# Recognition of RsfS by a helical minibinder

The starting design was a 69-residue minibinder that laid two helices and their connecting loop against RsfS, the bacterial ribosomal silencing factor. All structures and outcomes here were predicted by a model, not measured, and real binding may differ.

Target sequence: MNDTKILIEKIKEGIQEKKGKNIIIADLTSIEDTICKYFVICQGNSPSQVNAIVDSVKEFAREGADSKPTAIDGLRNAEWVAMDYSDVLVHVFLPEVRSFYNLEHLWADAKLTQIPDLD

Starting binder: EIEYLREEIEYLREQGADPKELERLAEIVERAEEMEEKIESGPPAPKAAEDAVRQRLSIVRKALERLRQ

Structure prediction before any mutation:
């Protein structure tokens, strides 16, 4: 299993640990000239949960994939946080902000995979 | 920049370039414009939102350059 796929699995696990919902993995590898290769998109129901998801993703990526983000932006408001793992970008949204921006639509030509929510 | 890409798409359409590819690229430009407008009018977005718009437009520009050749 390559390092990027391990990182994506650990990011997914970190999101699920804090009950993040509606996880989508966007595979951009078929799109020419992209800078990153994958997006992981999810949501938390409050700014507190968004922050918890972000912290959990950092822990799981560090411990399980020896990875730390090169940048994190959006933490002040915790309405849309982006975490830059170079080949992977993680997006953690509040639900209404996710619906408003509809980032998946901008990248609708990517291979999008819905990860079933854990109850 | 969006207007430039739309003009280039129309020019290549008139020159008989692949119409399916041009339609696909036009859809990407439309989505990028929608996102850019949302960034301007909506809740604060991280830097990655603007970067995503720029990346999509750059991808279109490069695809149009390939079609000219």
């Amino acid at each position: 299993m390559n390092d990027t796929k391990i990182l994506i699995e650990k990011i997914k696990e970190g999101i699920q640990e804090k009950k993040g919902k509606n996880i989508i993995i966007a595979d951009l590898t078929s799109i020419e000239d992209t800078i990153c290769k994958y997006f992981v998109i999810c949501q938390g129901n409050s700014p507190s949960q968004v922050n918890a998801i972000v912290d959990s993703v950092k822990e799981f990526a560090r411990e399980g994939a020896d990875s730390k983000p090169t940048a994190i932006d959006g933490l002040r408001n915790a309405e849309w946080v982006a975490m830059d793992y170079s080949d992977v970008l993680v997006h953690v949204f509040l639900p209404e902000v996710r619906s408003f921006y509809n980032l998946e639509h901008l990248w609708a030509d990517a291979k999008l995979t819905q990860i079933p929510d854990l109850d | 920049e969006i207007e430039y890409l739309r003009e280039e798409i129309e020019y290549l359409r008139e020159q008989g370039a692949d119409p399916k590819e041009l339609e696909r690229l036009a859809e990407i430009v439309e989505r990028a414009e929608e996102m850019e407008e949302k960034i301007e009018s909506g809740p604060p977005a991280p830097k990655a939102a603007e970067d995503a718009v720029r990346q999509r437009l750059s991808i279109v520009r490069k695809a149009l350059e390939r079609l000219r050749q």

Along the binder's second helix, Arg31, Met35 and Lys38 met the target between Phe100 and Leu106, while Arg24 paired with target Asp109. The binder's loop crossed target Tyr101, Trp80 and Asp73. Its third helix then passed target Leu106 and Trp107 and reached an acidic target loop bearing Glu32 and Asp33. Each round made swaps in the best design so far, called the template.

## The helices and their connecting loop

Round 1 placed Lys20Glu in the binder's second helix, and predicted binding was essentially unchanged. Neither side chain kept steady contact with the target, which probably explains why reversing the charge mattered so little. The starting design remained the template.

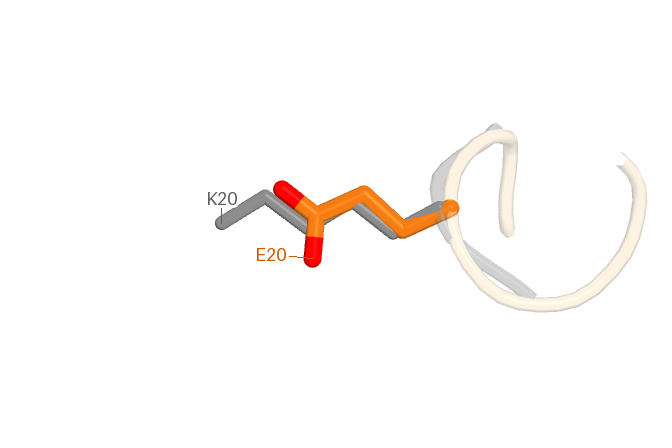
Lys20Glu is shown with the old side chain gray and the new one orange; target residues, blue in close-ups, are too distant to appear here. The close-ups each come from a single predicted structure, whose polar contacts are dashed; the description keeps to bonds found in a majority of the models.

Round 2, Ile39Val + Arg56Lys, gave a predicted loss and was dropped. Binder position 39, in the second helix, only grazed target Tyr101 with either residue. In the third helix, Lys56 preserved arginine's salt bridge to target Asp109 and its packing against Leu106 and Trp107, but lacked its hydrogen bond to the Leu106 backbone. Binder Gln55 and Ile59 also let go of target Ile35 and Asp33, respectively. The third helix seemed to loosen, although the effects of the two swaps could not be separated.

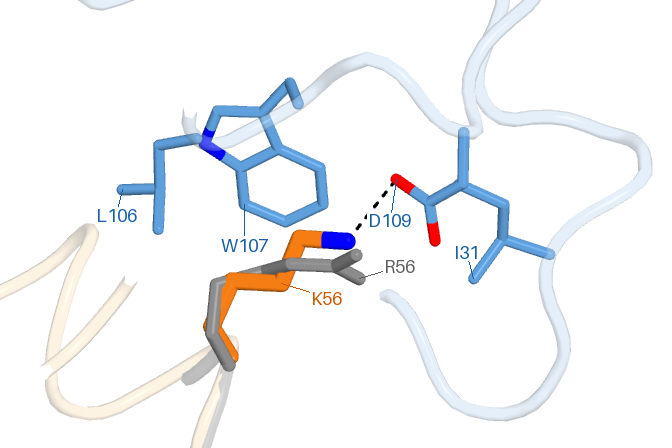
Arg56Lys is shown among target Ile31, Leu106, Trp107 and Asp109.

In round 3, Pro46Phe + Arg56Leu was strongly disfavored by the calculation and was discarded. The binder could no longer be placed reliably. Its loop residue Pro46 had rested against target Asp73, Trp80 and Ala82. Phenylalanine is bulkier and lacks proline's restraint on the backbone, while leucine cannot supply the polar bonds of Arg56, so either swap could have been responsible.

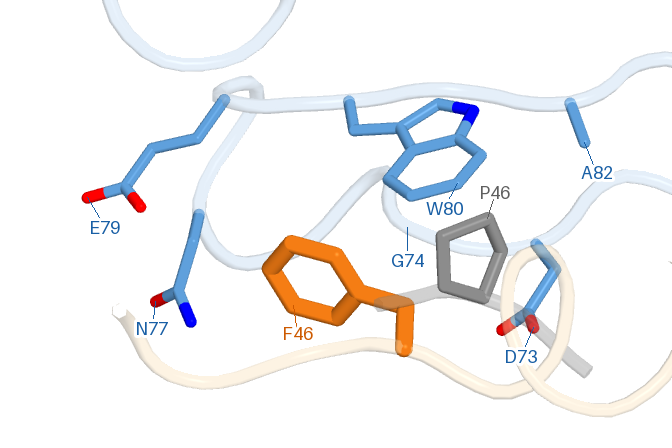
Pro46Phe is shown with target residues including Asp73, Trp80 and Ala82.

Round 4 introduced Arg24Tyr + Ala63Gly, and predicted binding was stronger. In the second helix, the salt bridge from Arg24 to target Asp109 gave way to a tyrosine that both hydrogen-bonded to that aspartate and lay against it. Binder position 63, in the third helix, had no steady contact before or after, and Gln55 lost its packing against target Ile35. Tyr24 was the more visible explanation, but it was not tested alone. Both swaps entered the template.

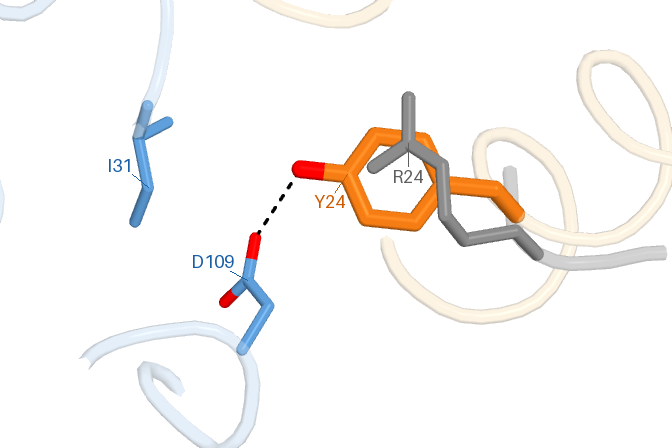
Arg24Tyr is shown beside target Ile31 and Asp109.

## The third helix near target Trp80 and Trp107

Ala52Val, in round 5, caused a large predicted loss and was not kept. The binder's alanine had lightly brushed target Leu106 and Trp107, whereas valine reached Phe39. On the neighboring helix, Arg31 gained a hydrogen bond to the backbone of target His105, and Lys38 lost its bond to that of Tyr101. Accommodating a larger, wholly nonpolar group may have shifted how the helices sat.

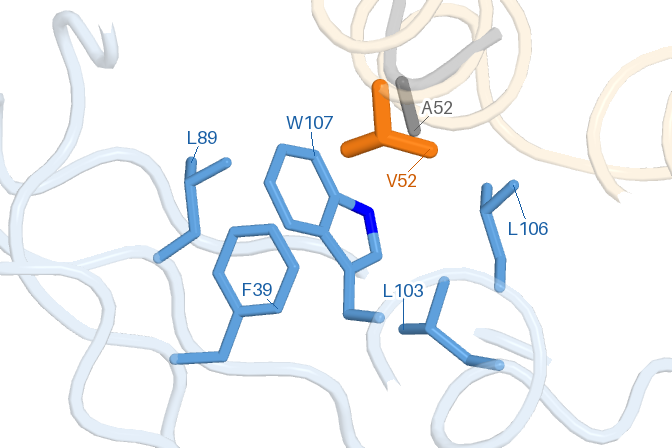
Ala52Val is shown with target Phe39, Leu89, Leu103, Leu106 and Trp107.

With Ala49Thr in round 6, predicted binding was much weaker, and the template kept its alanine. Both residues leaned on target Trp80. Farther along the binder helix, Gln55 regained packing with target Ile35 and Ile59 left Asp33. These modest changes did not explain the size of the loss, though a branched side chain may sit poorly so close to the indole ring.

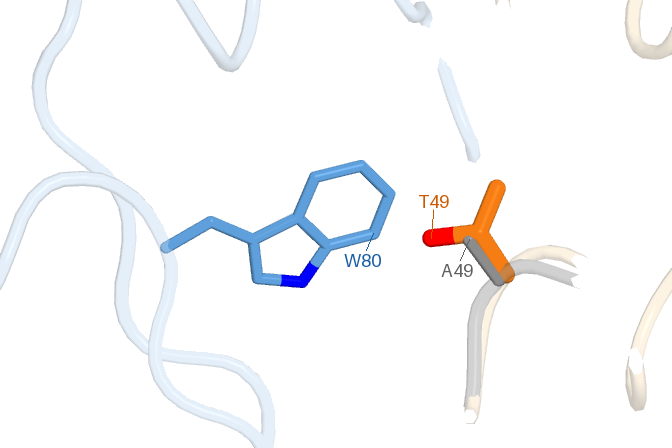
Ala49Thr is shown next to target Trp80.

Round 7 tried Ala52Ser and produced a predicted gain. Where alanine had made only glancing contact, the binder's serine settled against target Trp107 and formed a hydrogen bond with it. A hydroxyl can partner the NH of an indole ring while adding little bulk, a plausible reason for its advantage in these otherwise hydrophobic surroundings. Ser52 joined Tyr24 and Gly63 in the template.

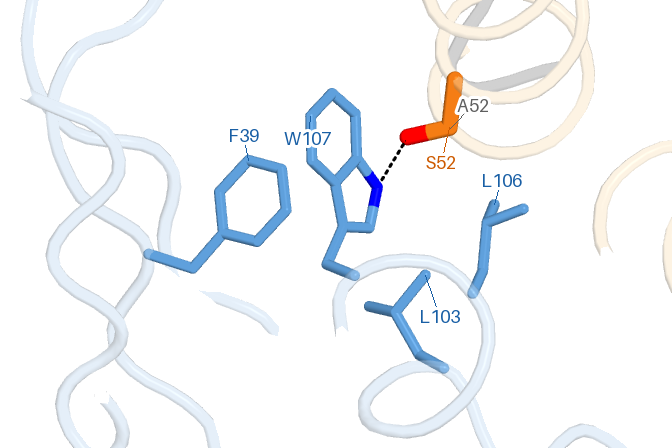
Ala52Ser is shown with target Phe39, Leu103, Leu106 and Trp107.

## The third helix and the target's acidic loops

The calculation strongly disfavored Gln55Arg + Arg56Met in round 8, and the template stood. Binder Gln55 had lain against target Thr34 and Trp107, with Arg56 linking Leu106, Trp107 and Asp109. The variant had no dependable bound arrangement from which to read new contacts. Moving the positive charge one position along the helix evidently did not reproduce the original fit.

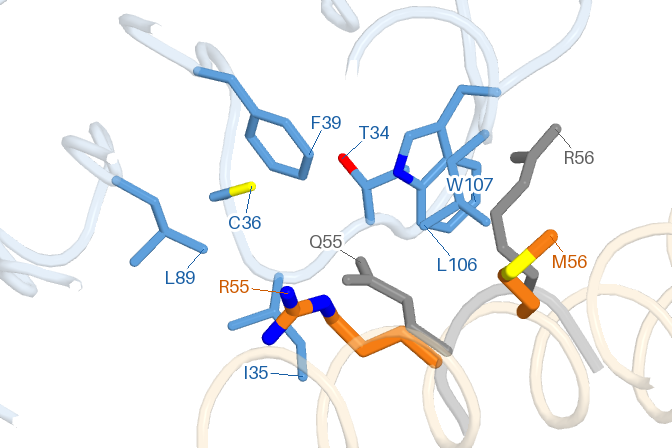
Gln55Arg + Arg56Met is shown with target residues including Thr34, Ile35, Leu106 and Trp107.

Round 9, Gln55Phe + Arg56Met, also brought a large predicted loss and was set aside. The binder's placement was again uncertain. The shared methionine was a natural suspect, since it offers a long nonpolar chain without arginine's charge or hydrogen-bond donors. Both rounds also removed Gln55, however, so the blame could not be fixed on position 56.

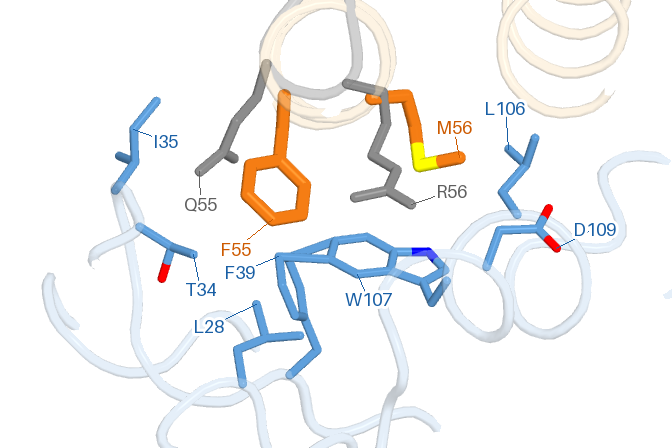
Gln55Phe + Arg56Met is shown with target residues including Thr34, Leu106, Trp107 and Asp109.

Round 10 made Arg56Lys alone, and predicted binding weakened. This time lysine retained every kind of contact arginine had made, including the hydrogen bond to the target Leu106 backbone. The differences lay farther along the helix. Binder Ile59 moved from target Asp33 and Trp107 to Ile31, and the salt bridge with Asp33 passed from binder Arg66 to Lys62. Charge alone therefore seemed insufficient, and arginine's reach and flat guanidinium group may position the helix better. Arg56 stayed.

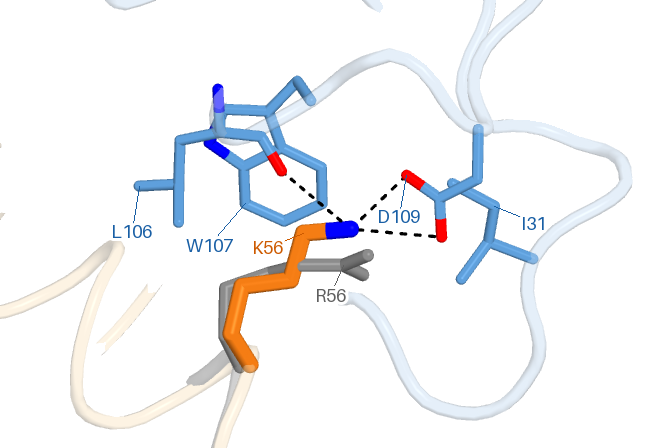
Arg56Lys is shown facing target Ile31, Leu106, Trp107 and Asp109.

Ala32Gly + Arg66Gln was disfavored by the calculation in round 11 and was not carried forward. Binder position 32, in the second helix, skimmed target Leu106 either way. Gln66 gave up arginine's salt bridges to target Glu32 and Asp33, keeping only faint contact with Glu32. Binder Lys62 paired with Asp33, while Ile59 lost contact with Asp33 and Trp107. Both the missing charge and glycine's tendency to destabilize helices could have contributed.

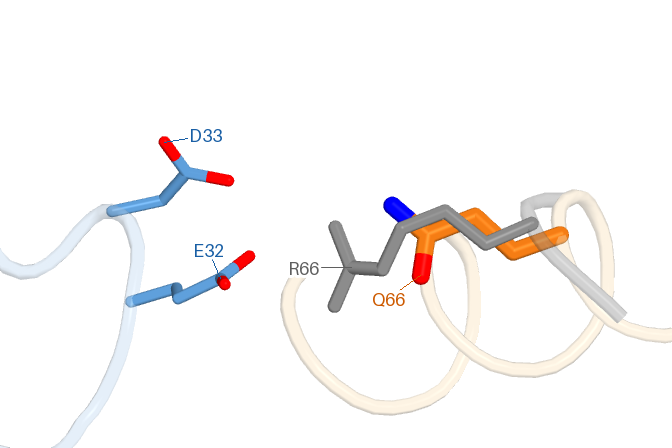
Arg66Gln is shown opposite target Glu32 and Asp33.

## The second helix along target Phe100 to Leu106

In round 12, Arg31Phe + Glu34Asp made predicted binding much weaker, and neither swap was retained. The binder's Phe31 lay against target His105 and Leu106 as arginine had, while the shorter Asp34 lost a marginal contact with His105. The contacts offered no clear explanation for so large an effect.

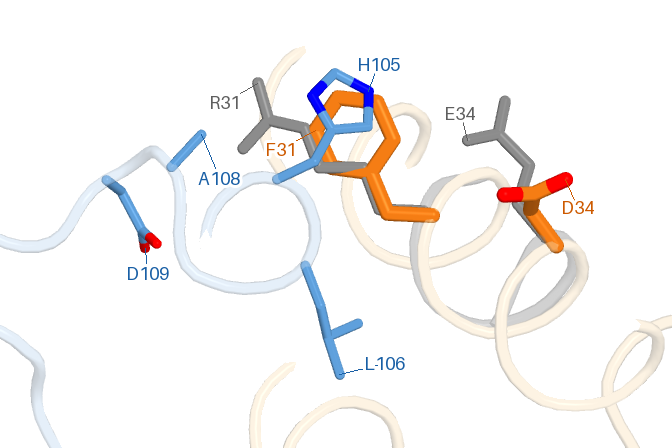
Arg31Phe + Glu34Asp is shown with target His105, Leu106, Ala108 and Asp109.

Glu34Arg, in round 13, left predicted binding about level and the template unchanged. This swap also removed the binder's faint contact with target His105, so that contact appeared dispensable. The result cast some suspicion on Phe31 in the preceding round, although aspartate, a poorer helix former than arginine, might have carried its own cost.

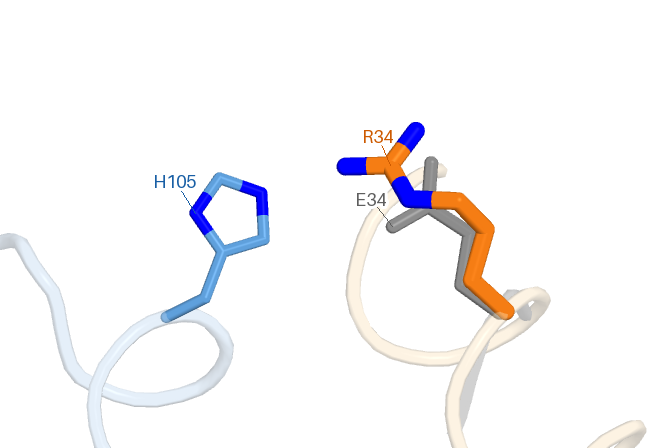
Glu34Arg is shown near target His105.

Round 14 tested Lys38Gln, with a predicted loss. The binder's lysine had hydrogen-bonded to the backbones of target Phe100 and Tyr101. Glutamine still rested against both residues but bonded only to Phe100. Backbone carbonyls at the end of a helix are good partners for a positive amino group, which a shorter, neutral amide probably could not match. The template kept Lys38.

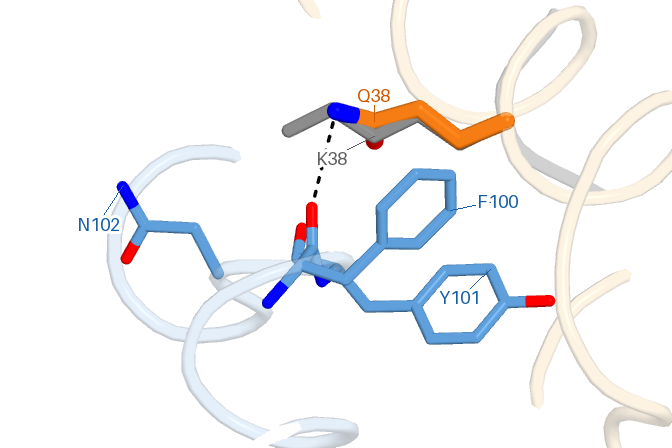
Lys38Gln is shown with target Phe100, Tyr101 and Asn102.

## The loop and the residues facing target Trp107

Ser52Thr made no appreciable difference to predicted binding in round 15, and serine remained. Threonine kept the hydrogen bond to target Trp107 but not the packing, and binder Lys38 lost its bond to the target Tyr101 backbone. Threonine is close to valine in shape yet fared far better here, suggesting that the hydroxyl mattered more than size or branching.

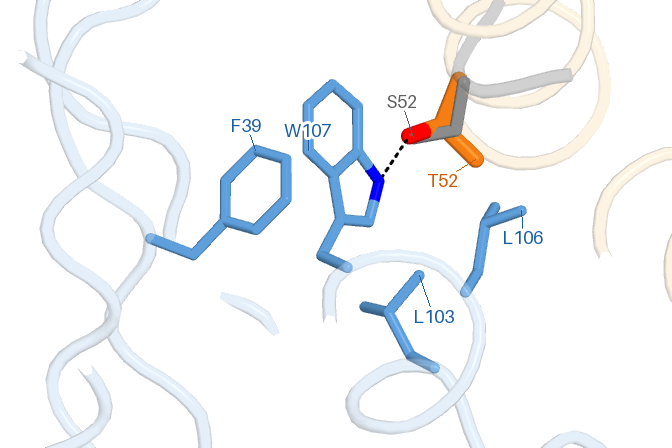
Ser52Thr is shown among target Phe39, Leu103, Leu106 and Trp107.

Round 16 combined Pro46Asp + Gln55Tyr and gave a large predicted loss, so the template was retained. The binder's Asp46 only brushed target Gly74 and Trp80, where proline had fitted against Asp73, Trp80 and Ala82. Tyr55 stayed on target Trp107 and exchanged Thr34 packing for a hydrogen bond to the Ile35 backbone. Binder Lys38, Lys47 and Ser52 lost hydrogen bonds to target Tyr101, Asp73 and Trp107, respectively. New contacts from binder Glu34, Ala48 and Ala49 to target His105, Trp80 and Tyr101 did not compensate. Repulsion between Asp46 and target Asp73 may have displaced the loop, but neither swap was isolated.

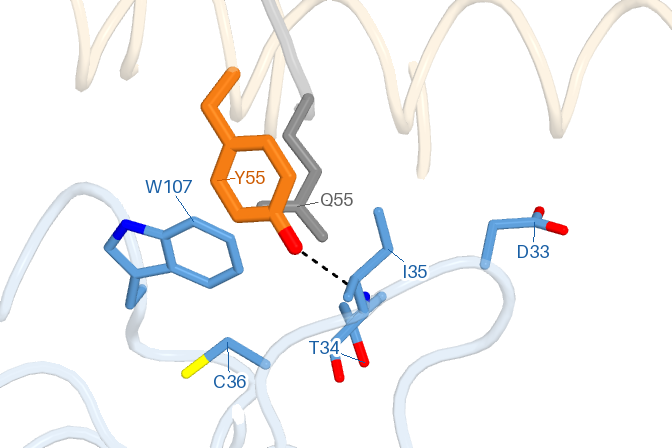
Gln55Tyr is shown with target Asp33, Thr34, Ile35, Cys36 and Trp107.

## The interface as a whole

The best design was the template from round 7, carrying Arg24Tyr + Ala52Ser + Ala63Gly. Its predicted binding was much stronger than that of the starting design, and its interface was modelled with confidence.

Final binder: EIEYLREEIEYLREQGADPKELEYLAEIVERAEEMEEKIESGPPAPKAAEDSVRQRLSIVRKGLERLRQ

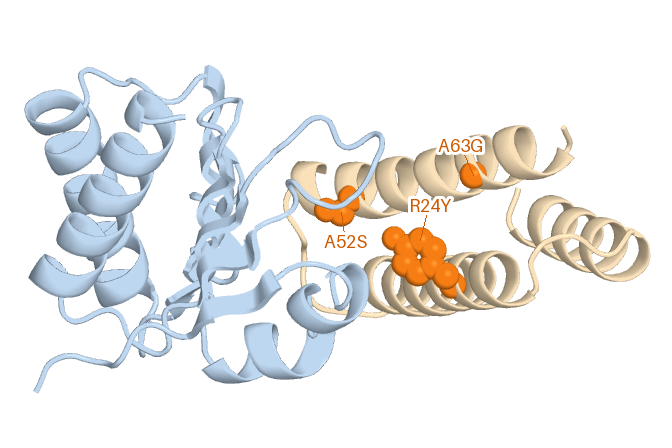
The final complex is shown with the target pale blue, the binder pale orange and the side chains that differ from the start as orange spheres.

The predictions favored a binder that covered the target from Phe100 to Asp109 with both nonpolar surface and well-placed polar groups. That meant a small hydroxyl side chain at binder position 52 for target Trp107, arginine at 56 for Leu106, Trp107 and Asp109, and lysine at 38 for the backbones of Phe100 and Tyr101. Tyrosine at 24, facing target Asp109, was favored together with Gly63, and alanine suited position 49 against target Trp80.

Keeping binder Pro46 on the Trp80 surface, Arg31 by His105, Gln55 by Trp107 and Arg66 at the target's acidic loop was also favored, though only on the evidence of paired swaps. Binder Met35 and Ile59 supplied nonpolar contact but were never varied, while positions 20 and 34 tolerated charge reversal. The calculation argued against valine at 52, threonine at 49, glutamine at 38 and even the conservative lysine at 56.